The starting design is an antibody Fv set against helices and strands of a Rhizobium acylphosphatase. No experiments stand behind what follows: structures and binding effects alike are computed predictions.

Target: MTQRCERMVIDGALDSAALLPWVERHARKLGLEQTVCQADATRLILELTGPEELIDAMEIGCLLGPIDVWVDAIERSVKHG

Starting design: VH: QVQLQESGPGLVKPSETLSLTCSISGVSVSKHRGSWIRQSPGKGLEWIGYINKRRKPYYNPSLKSRLTISVDTSKNQFSLKITSVTAADTAVYYCASNDHRQGILDIYWGQGTPVTVSS VL: EIVLTQSPATLSVSPGGRASLSCRASQSISAKLSWYQQKPGQAPRLVIYGISIRATDISPRFSGSRSGTDFNLTISRMQSGDFAVYFCQQHSGRSVTFGQGTKLEIK

A model of the two together, with the target as the first chain:
Amino acid sequence: MTQRCERMVIDGALDSAALLPWVERHARKLGLEQTVCQADATRLILELTGPEELIDAMEIGCLLGPIDVWVDAIERSVKHG
Amino acid sequence: QVQLQESGPGLVKPSETLSLTCSISGVSVSKHRGSWIRQSPGKGLEWIGYINKRRKPYYNPSLKSRLTISVDTSKNQFSLKITSVTAADTAVYYCASNDHRQGILDIYWGQGTPVTVSS
Amino acid sequence: EIVLTQSPATLSVSPGGRASLSCRASQSISAKLSWYQQKPGQAPRLVIYGISIRATDISPRFSGSRSGTDFNLTISRMQSGDFAVYFCQQHSGRSVTFGQGTKLEIK
Repeated sequence: MTQRCERMVIDGALDSAALLPWVERHARKLGLEQTVCQADATRLILELTGPEELIDAMEIGCLLGPIDVWVDAIERSVKHG
Repeated sequence: QVQLQESGPGLVKPSETLSLTCSISGVSVSKHRGSWIRQSPGKGLEWIGYINKRRKPYYNPSLKSRLTISVDTSKNQFSLKITSVTAADTAVYYCASNDHRQGILDIYWGQGTPVTVSS
Repeated sequence: EIVLTQSPATLSVSPGGRASLSCRASQSISAKLSWYQQKPGQAPRLVIYGISIRATDISPRFSGSRSGTDFNLTISRMQSGDFAVYFCQQHSGRSVTFGQGTKLEIK
């Protein structure tokens, strides 16, 4: 499997205390390395390392999974250095 | 059961404003994202824009200067206005929506309403 | 602008056969690829989202896949209700585009 290092920017209404624990747990379940770069009430920025297909699954999970948040958009980019 | 229905004039004169309303039943419009999409033989399906739960609209950049999308929670409706219409705005117009757990997926659709721009 | 190019424009398949529809994105769109089915006089209906996840009540005969920026919808054991126009859609951030459609018709 090809390893990727990506930045994932999640925008929305993200002011739930359950969000970051959910993100950490879901990334661990998928076997992804995960770092929170920025987290506030409207934006969450993650760095993710792992196979592209599992980063895809993380994106879909963030769109559909967390209760008590609204996700407006998710953007991904390959991390450069 | 969530249902959406478009309403508005089917004929609009060039340079005037196209104005459409989407009525939602079965859920509160405040719990759904509202989208507008149009379809024409020449351009196929074209996304117009959507409004999120904070009511800030996001518009297709090619149309943005002419668009207004808004929500009326007391009537359980959202609406579309396109100013300065031309023949290129002739299309079937759809409204669509989804709940907060479905992100940006358009799950529920109206039946569509045809709009012709003609003198 | 992200362009989705569908091929072929029209695909003829016998009932019971297998259809494979292609959608190519002009750049990476991550997992934000959906497929819609549209029958004459009806609104589009979501079939697949997230590349390969079937929408509610969609038969397992429908499947989606990706290779790079090339996406495919496969329909096995074609039934009469599957003959329709299919559109791919991307929703990357605040940008939404559709492919031009593939008409799937009876051979």

Numbering is sequential along each chain, and antibody residues carry their chain's name. Heavy-chain CDR1 and CDR2 meet the target's strand at Trp70 to Asp72, while CDR3 reaches Trp70, Leu64 and Ile67. The light chain covers a helical face, where light-chain Arg66 forms salt bridges with target Glu52 and Asp56, and light-chain Lys32 with Glu59. Each mutant is compared with the parent, the best design so far.

## Light-chain 92

The first mutant changes light-chain serine 92, which has no stable target contact, to tyrosine. Is it predicted to bind at least as well as the parent?

No, it falls far short. No reliable pose emerges, so contacts cannot explain why.

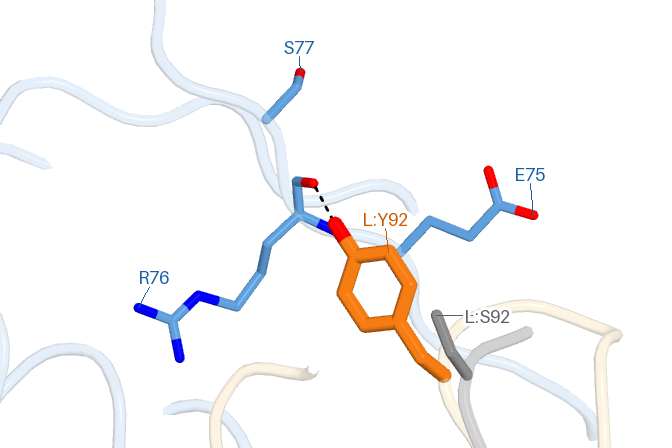
Light-chain serine 92 (gray) to tyrosine (orange), with target Glu75, Arg76 and Ser77 (blue). Here and below, any dashes link polar atoms that lie close in one sampled model; the description keeps to bonds found in a majority of the models.

## Heavy-chain 102, light-chain 32 and 92

Light-chain serine 92 to tyrosine now joins heavy-chain glutamine 102 to asparagine and light-chain lysine 32 to isoleucine. The glutamine grazes target Leu63 and Leu64; the lysine pairs with Glu59 and hydrogen-bonds to Ile74's backbone. Would predicted binding be unaffected?

No, it rises greatly, making this the new parent. The asparagine hydrogen-bonds to the backbone of target Leu63 and Val71, and the isoleucine rests against Glu59 and Leu63. The tyrosine lies against Glu75 and bonds to Arg76's backbone, while light-chain Gly93 gains a backbone bond with Ile74. These gains apparently outweigh lost salt bridges to Glu59 and Asp11. Since the tyrosine fares badly alone, its effect seems to depend on its companions.

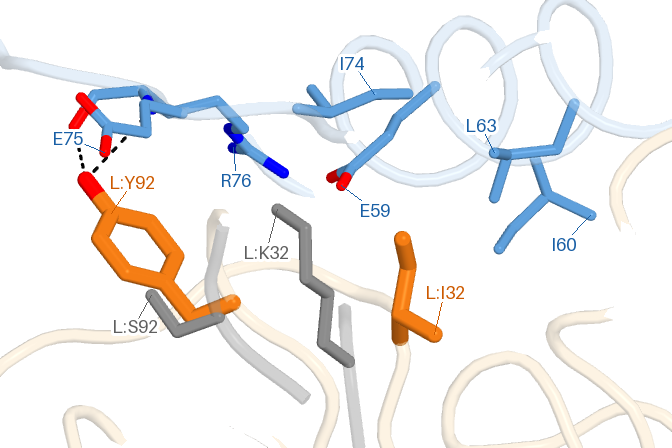
Light-chain lysine 32 to isoleucine and serine 92 to tyrosine, with target Glu59, Leu63, Glu75 and Arg76.

## Heavy-chain 53, light-chain 92

Heavy-chain lysine 53, resting on target Trp70, changes to arginine, and light-chain tyrosine 92, at Glu75 and Arg76, back to serine. How does this mutant stack up?

It is predicted far behind, with no dependable pose. Losing the tyrosine's contacts may matter, but the arginine could also be responsible.

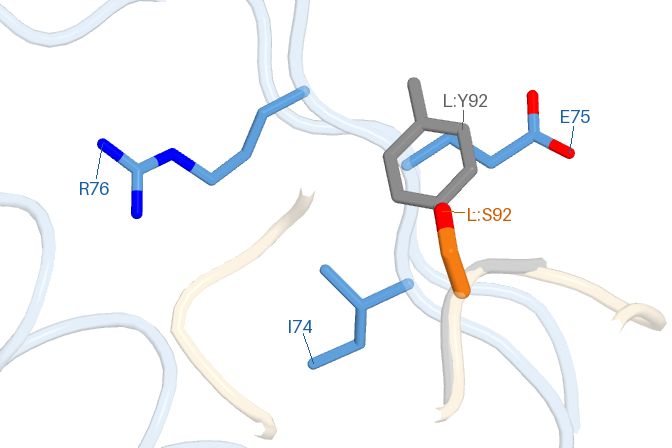
Light-chain tyrosine 92 to serine, with target Ile74, Glu75 and Arg76.

## Heavy-chain 58 and 105, light-chain 93

Heavy-chain tyrosine 58, without lasting contact, changes to arginine, and heavy-chain leucine 105, brushing target Leu64, to phenylalanine. Light-chain glycine 93, backbone-bonded to Ile74, changes to methionine. Does the mutant clear the parent's bar?

No, predicted binding falls short, and the pose differs. The arginine meets target Trp70 and pairs with Asp72, the phenylalanine touches Leu64, and the methionine's backbone bonds to Asp72 instead of Ile74. The new contacts may not repay that rearrangement.

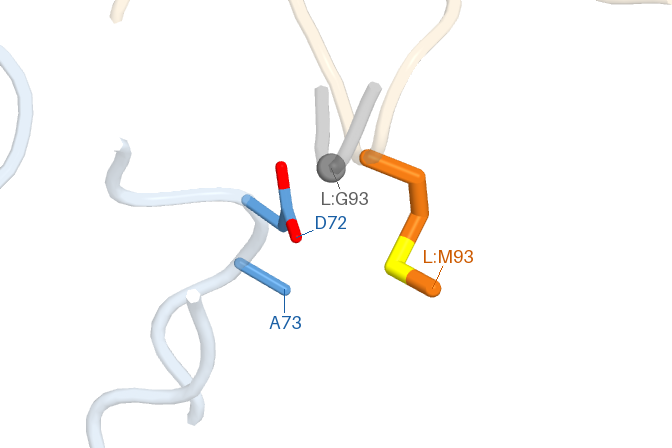
Light-chain glycine 93 to methionine, with target Asp72 and Ala73, the old binder overlaid on the new pose.

## Heavy-chain 52, light-chain 32

Heavy-chain asparagine 52, against target Trp70, changes to threonine, and light-chain isoleucine 32, against Glu59 and Leu63, to arginine. Would binding be expected to hold steady?

No, predicted binding drops sharply and the pose is uncertain. Arginine could in principle pair with Glu59 but may suit Leu63 poorly; the threonine's share is unknown.

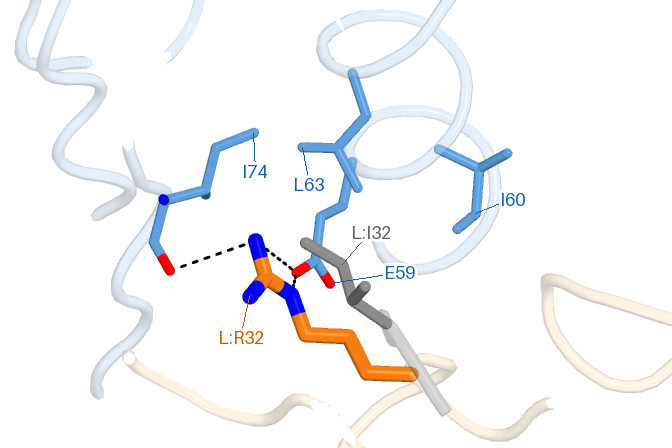
Light-chain isoleucine 32 to arginine, with target Glu59, Ile60, Leu63 and Ile74.

## Light-chain 30

Light-chain serine 30, hydrogen-bonded to target Glu59, changes to glutamine. How does it compare with the parent?

It is predicted far behind, without a trustworthy pose. Glutamine can also donate hydrogen bonds, but may be too long here.

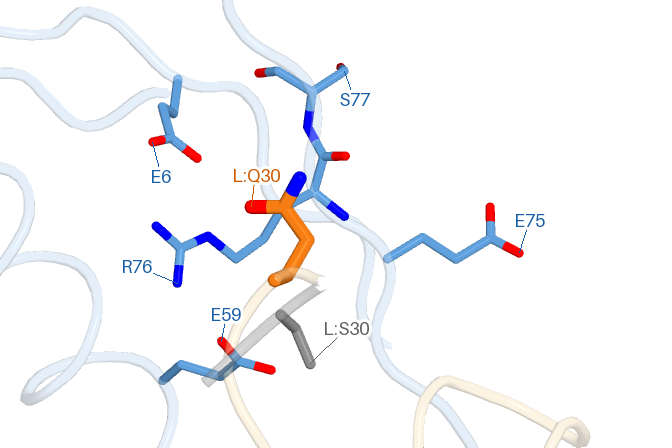
Light-chain serine 30 to glutamine, overlaid on the earlier pose, with target Glu59 and Arg76.

## Heavy-chain 54, 58 and 101

This mutant changes heavy-chain arginine 54 to tyrosine, tyrosine 58 to arginine and arginine 101 to leucine. The first touches target Ala13 and Trp70, the second nothing consistently, and the third Ile67. Is it at least the parent's equal?

No, it is predicted to fall far short. All three positions keep their contact patterns, and small gains appear elsewhere, so contacts leave the loss unexplained.

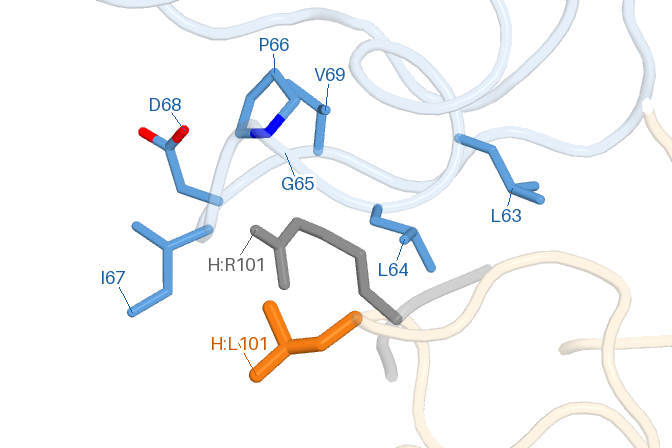
Heavy-chain arginine 101 to leucine, with target Leu64, Pro66 and Ile67.

## Heavy-chain 33

Heavy-chain arginine 33, which in this parent no longer holds the target steadily, changes to lysine. Is so conservative a change neutral?

No, predicted binding rises, and the mutant becomes the parent. The lysine lies against target Trp70 and hydrogen-bonds to Val71's backbone, while light-chain Ile32 gains contact with Ile74. The slimmer side chain probably fits this strand better while keeping the positive charge.

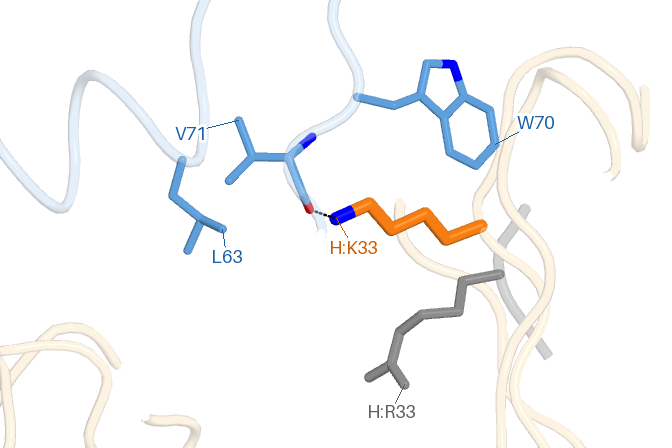
Heavy-chain arginine 33 to lysine, with target Leu63, Trp70 and Val71.

## Heavy-chain 50 and 105, light-chain 51

Heavy-chain tyrosine 50, hydrogen-bonded to target Asp72's side chain and backbone, changes to phenylalanine. Heavy-chain leucine 105, on Leu64, changes to asparagine, and light-chain isoleucine 51, skimming Asp56, to leucine. Where does this mutant stand?

Far behind in the prediction, with no settled pose. Removing the hydroxyl and putting a polar group beside Leu64 are both plausible costs.

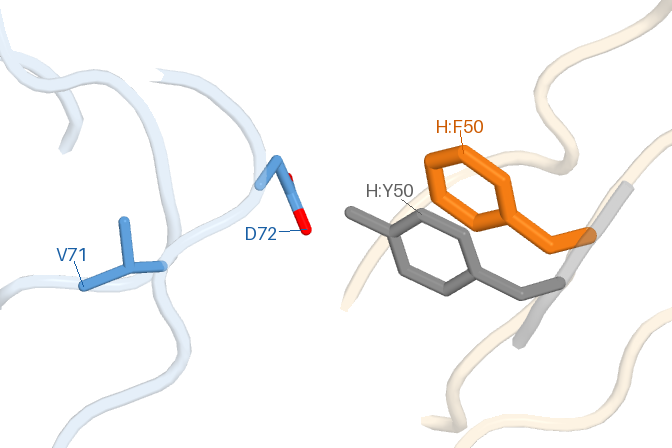
Heavy-chain tyrosine 50 to phenylalanine, with target Val71 and Asp72.

## Heavy-chain 50

Heavy-chain tyrosine 50, the partner of target Asp72, now changes alone to glutamate. Does this measure up to the parent?

No, predicted binding falls far short. The glutamate finds no stable contact, although heavy-chain His100 gains one with target Leu63. A carboxylate cannot replace the donor hydroxyl and may repel Asp72.

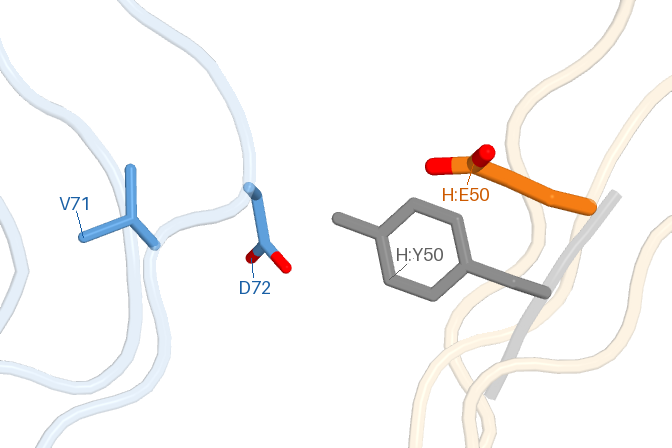
Heavy-chain tyrosine 50 to glutamate, with target Val71 and Asp72.

## Light-chain 30 again

Light-chain serine 30, still bonded to target Glu59, changes to isoleucine. Would binding stay the same?

No, it is predicted to drop steeply, and no clear pose forms. Together with the glutamine result, this suggests a need for a small hydrogen-bond donor.

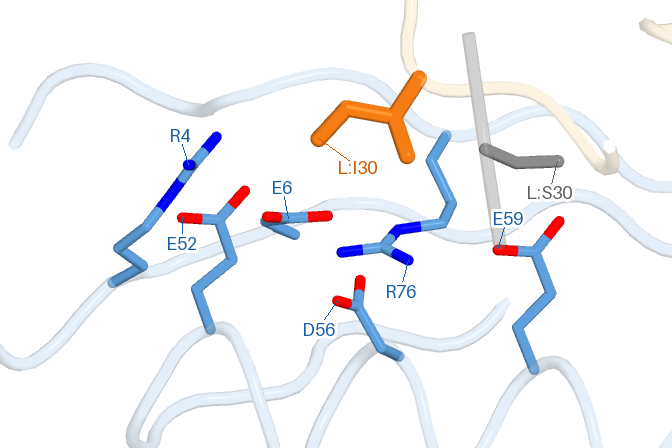
Light-chain serine 30 to isoleucine, with target Asp56, Glu59 and Arg76.

## Heavy-chain 50, light-chain 49 and 91

Heavy-chain tyrosine 50 to phenylalanine joins light-chain tyrosine 49 to methionine and light-chain histidine 91 to tyrosine. The old residues respectively bond to target Asp72, rest on Leu64 and bond to Asp72's backbone. How does the mutant stack up?

It is predicted far behind. Both light-chain replacements keep their contacts, but the phenylalanine loses Asp72. Heavy-chain Lys33 also leaves target Trp70, and light-chain Ile32 leaves Ile74. The missing hydroxyl is again a suspect, though not isolated.

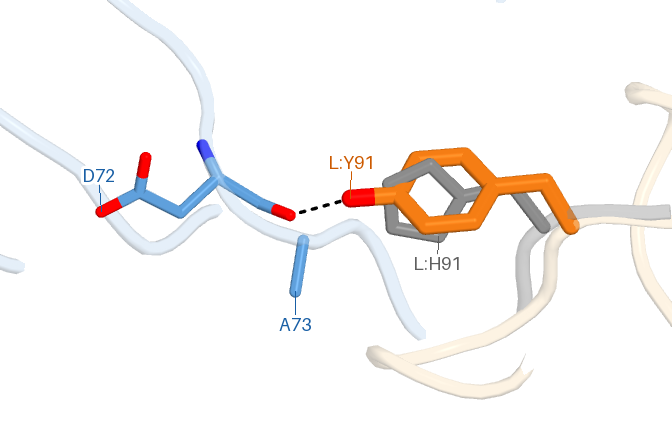
Light-chain histidine 91 to tyrosine, with target Asp72 and Ala73.

## Heavy-chain 100, light-chain 94

Heavy-chain histidine 100, on target Leu64, changes to arginine. Light-chain arginine 94, only glancing off Asp11, Asp72 and Ala73, changes to tyrosine. Does this mutant reach the parent's level?

Yes, it is predicted to surpass it, and becomes the parent. The new arginine keeps the Leu64 contact, while the tyrosine hydrogen-bonds to Asp11 and lies across Asp72 and Ala73. A rigid ring tipped with a donor plausibly suits that surface, though either change could contribute.

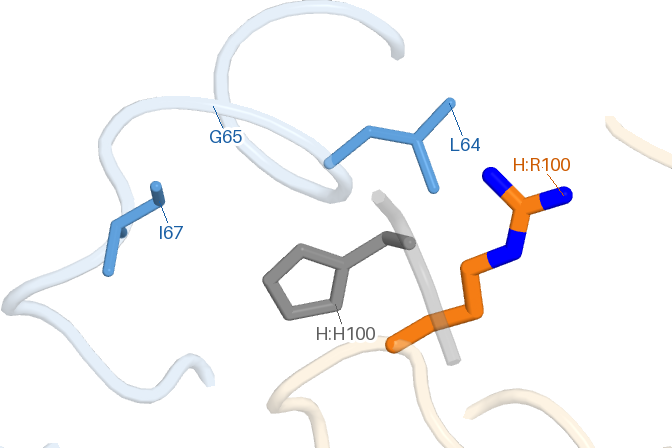
Heavy-chain histidine 100 to arginine, with target Leu64, Gly65 and Ile67.

## Heavy-chain 105, light-chain 92

Heavy-chain leucine 105, on target Leu64, changes to isoleucine, and light-chain tyrosine 92, at Glu75 and Arg76, to glutamine. Would binding be left untouched?

No, predicted binding drops heavily. Both replacements keep those contacts, and the isoleucine adds target Leu63. Heavy-chain Tyr50 loses its bond to Asp72's side chain, which may contribute, but other contacts are gained and the cause is unclear.

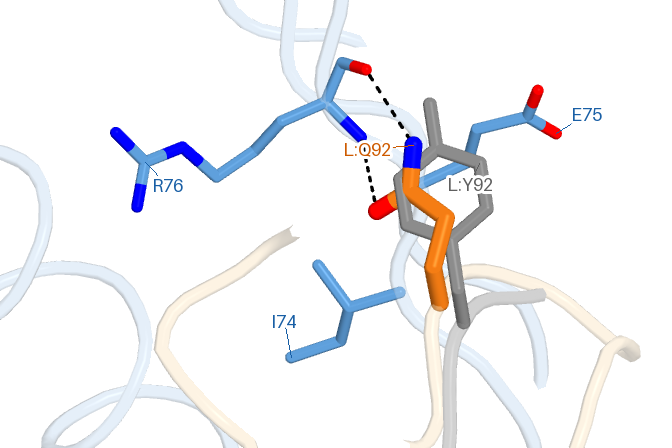
Light-chain tyrosine 92 to glutamine, with target Ile74, Glu75 and Arg76.

## Light-chain 93 and 94

Light-chain glycine 93, backbone-bonded to target Ile74, changes to leucine, and light-chain tyrosine 94, bonded to Asp11, to phenylalanine. How does this pair compare?

It is predicted far behind, lacking a credible pose. Phenylalanine cannot make the Asp11 bond, and leucine, like methionine earlier, may disturb a backbone fit that glycine allows.

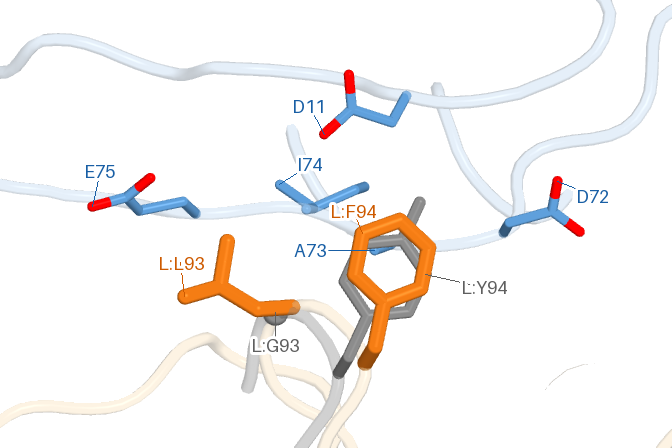
Light-chain glycine 93 to leucine and tyrosine 94 to phenylalanine, with target Asp11, Asp72 and Ile74.

## Heavy-chain 57

Heavy-chain proline 57, which has no regular target contact, changes to alanine. Does the mutant meet the parent's standard?

Yes, predicted binding roughly matches it, and the parent is kept. The alanine also stays off the target, probably explaining the tolerance, while heavy-chain Arg100 gains a bond to target Leu63's backbone.

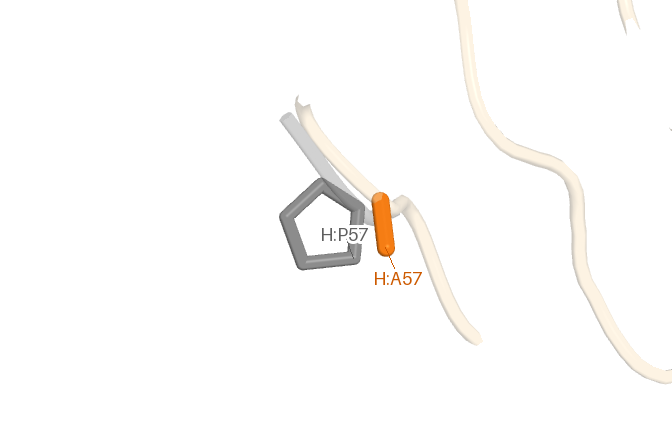
Heavy-chain proline 57 to alanine, with no target residue near enough to draw.

## What this target wants

The best design carries heavy-chain Lys33, Arg100 and Asn102 with light-chain Ile32, Tyr92 and Tyr94. It is predicted to bind far better than the start, with a confidently modelled interface.

Final design: VH: QVQLQESGPGLVKPSETLSLTCSISGVSVSKHKGSWIRQSPGKGLEWIGYINKRRKPYYNPSLKSRLTISVDTSKNQFSLKITSVTAADTAVYYCASNDRRNGILDIYWGQGTPVTVSS VL: EIVLTQSPATLSVSPGGRASLSCRASQSISAILSWYQQKPGQAPRLVIYGISIRATDISPRFSGSRSGTDFNLTISRMQSGDFAVYFCQQHYGYSVTFGQGTKLEIK

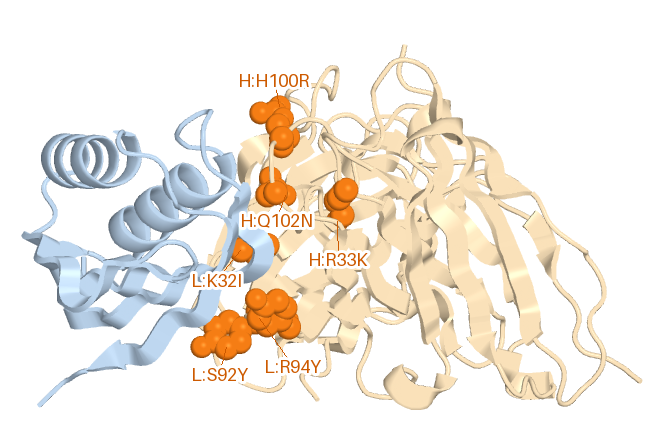
The final complex, with the target pale blue, the binder pale orange and side chains that differ from the start as orange spheres.

The predictions favor hydroxyl donors facing the target's acids: heavy-chain Tyr50 at Asp72, light-chain Ser30 at Glu59 and light-chain Tyr94 at Asp11. They prefer lysine to arginine at heavy-chain 33, which joins heavy-chain Asn52 and Lys53 around target Trp70. Along target Ile74 to Arg76, they favor light-chain Ile32, Gly93 and Tyr92, the last only in combination with other changes. Heavy-chain Arg100 and Leu105 and light-chain Tyr49 cover target Leu64, and light-chain Arg66 pairs with Glu52 and Asp56, though it is never varied.

The clearest things to avoid are a larger residue at light-chain 30 and an acid at heavy-chain 50. Combined changes also argue, less firmly, against removing the hydroxyl from heavy-chain Tyr50 or light-chain Tyr94, or adding bulk at light-chain 93.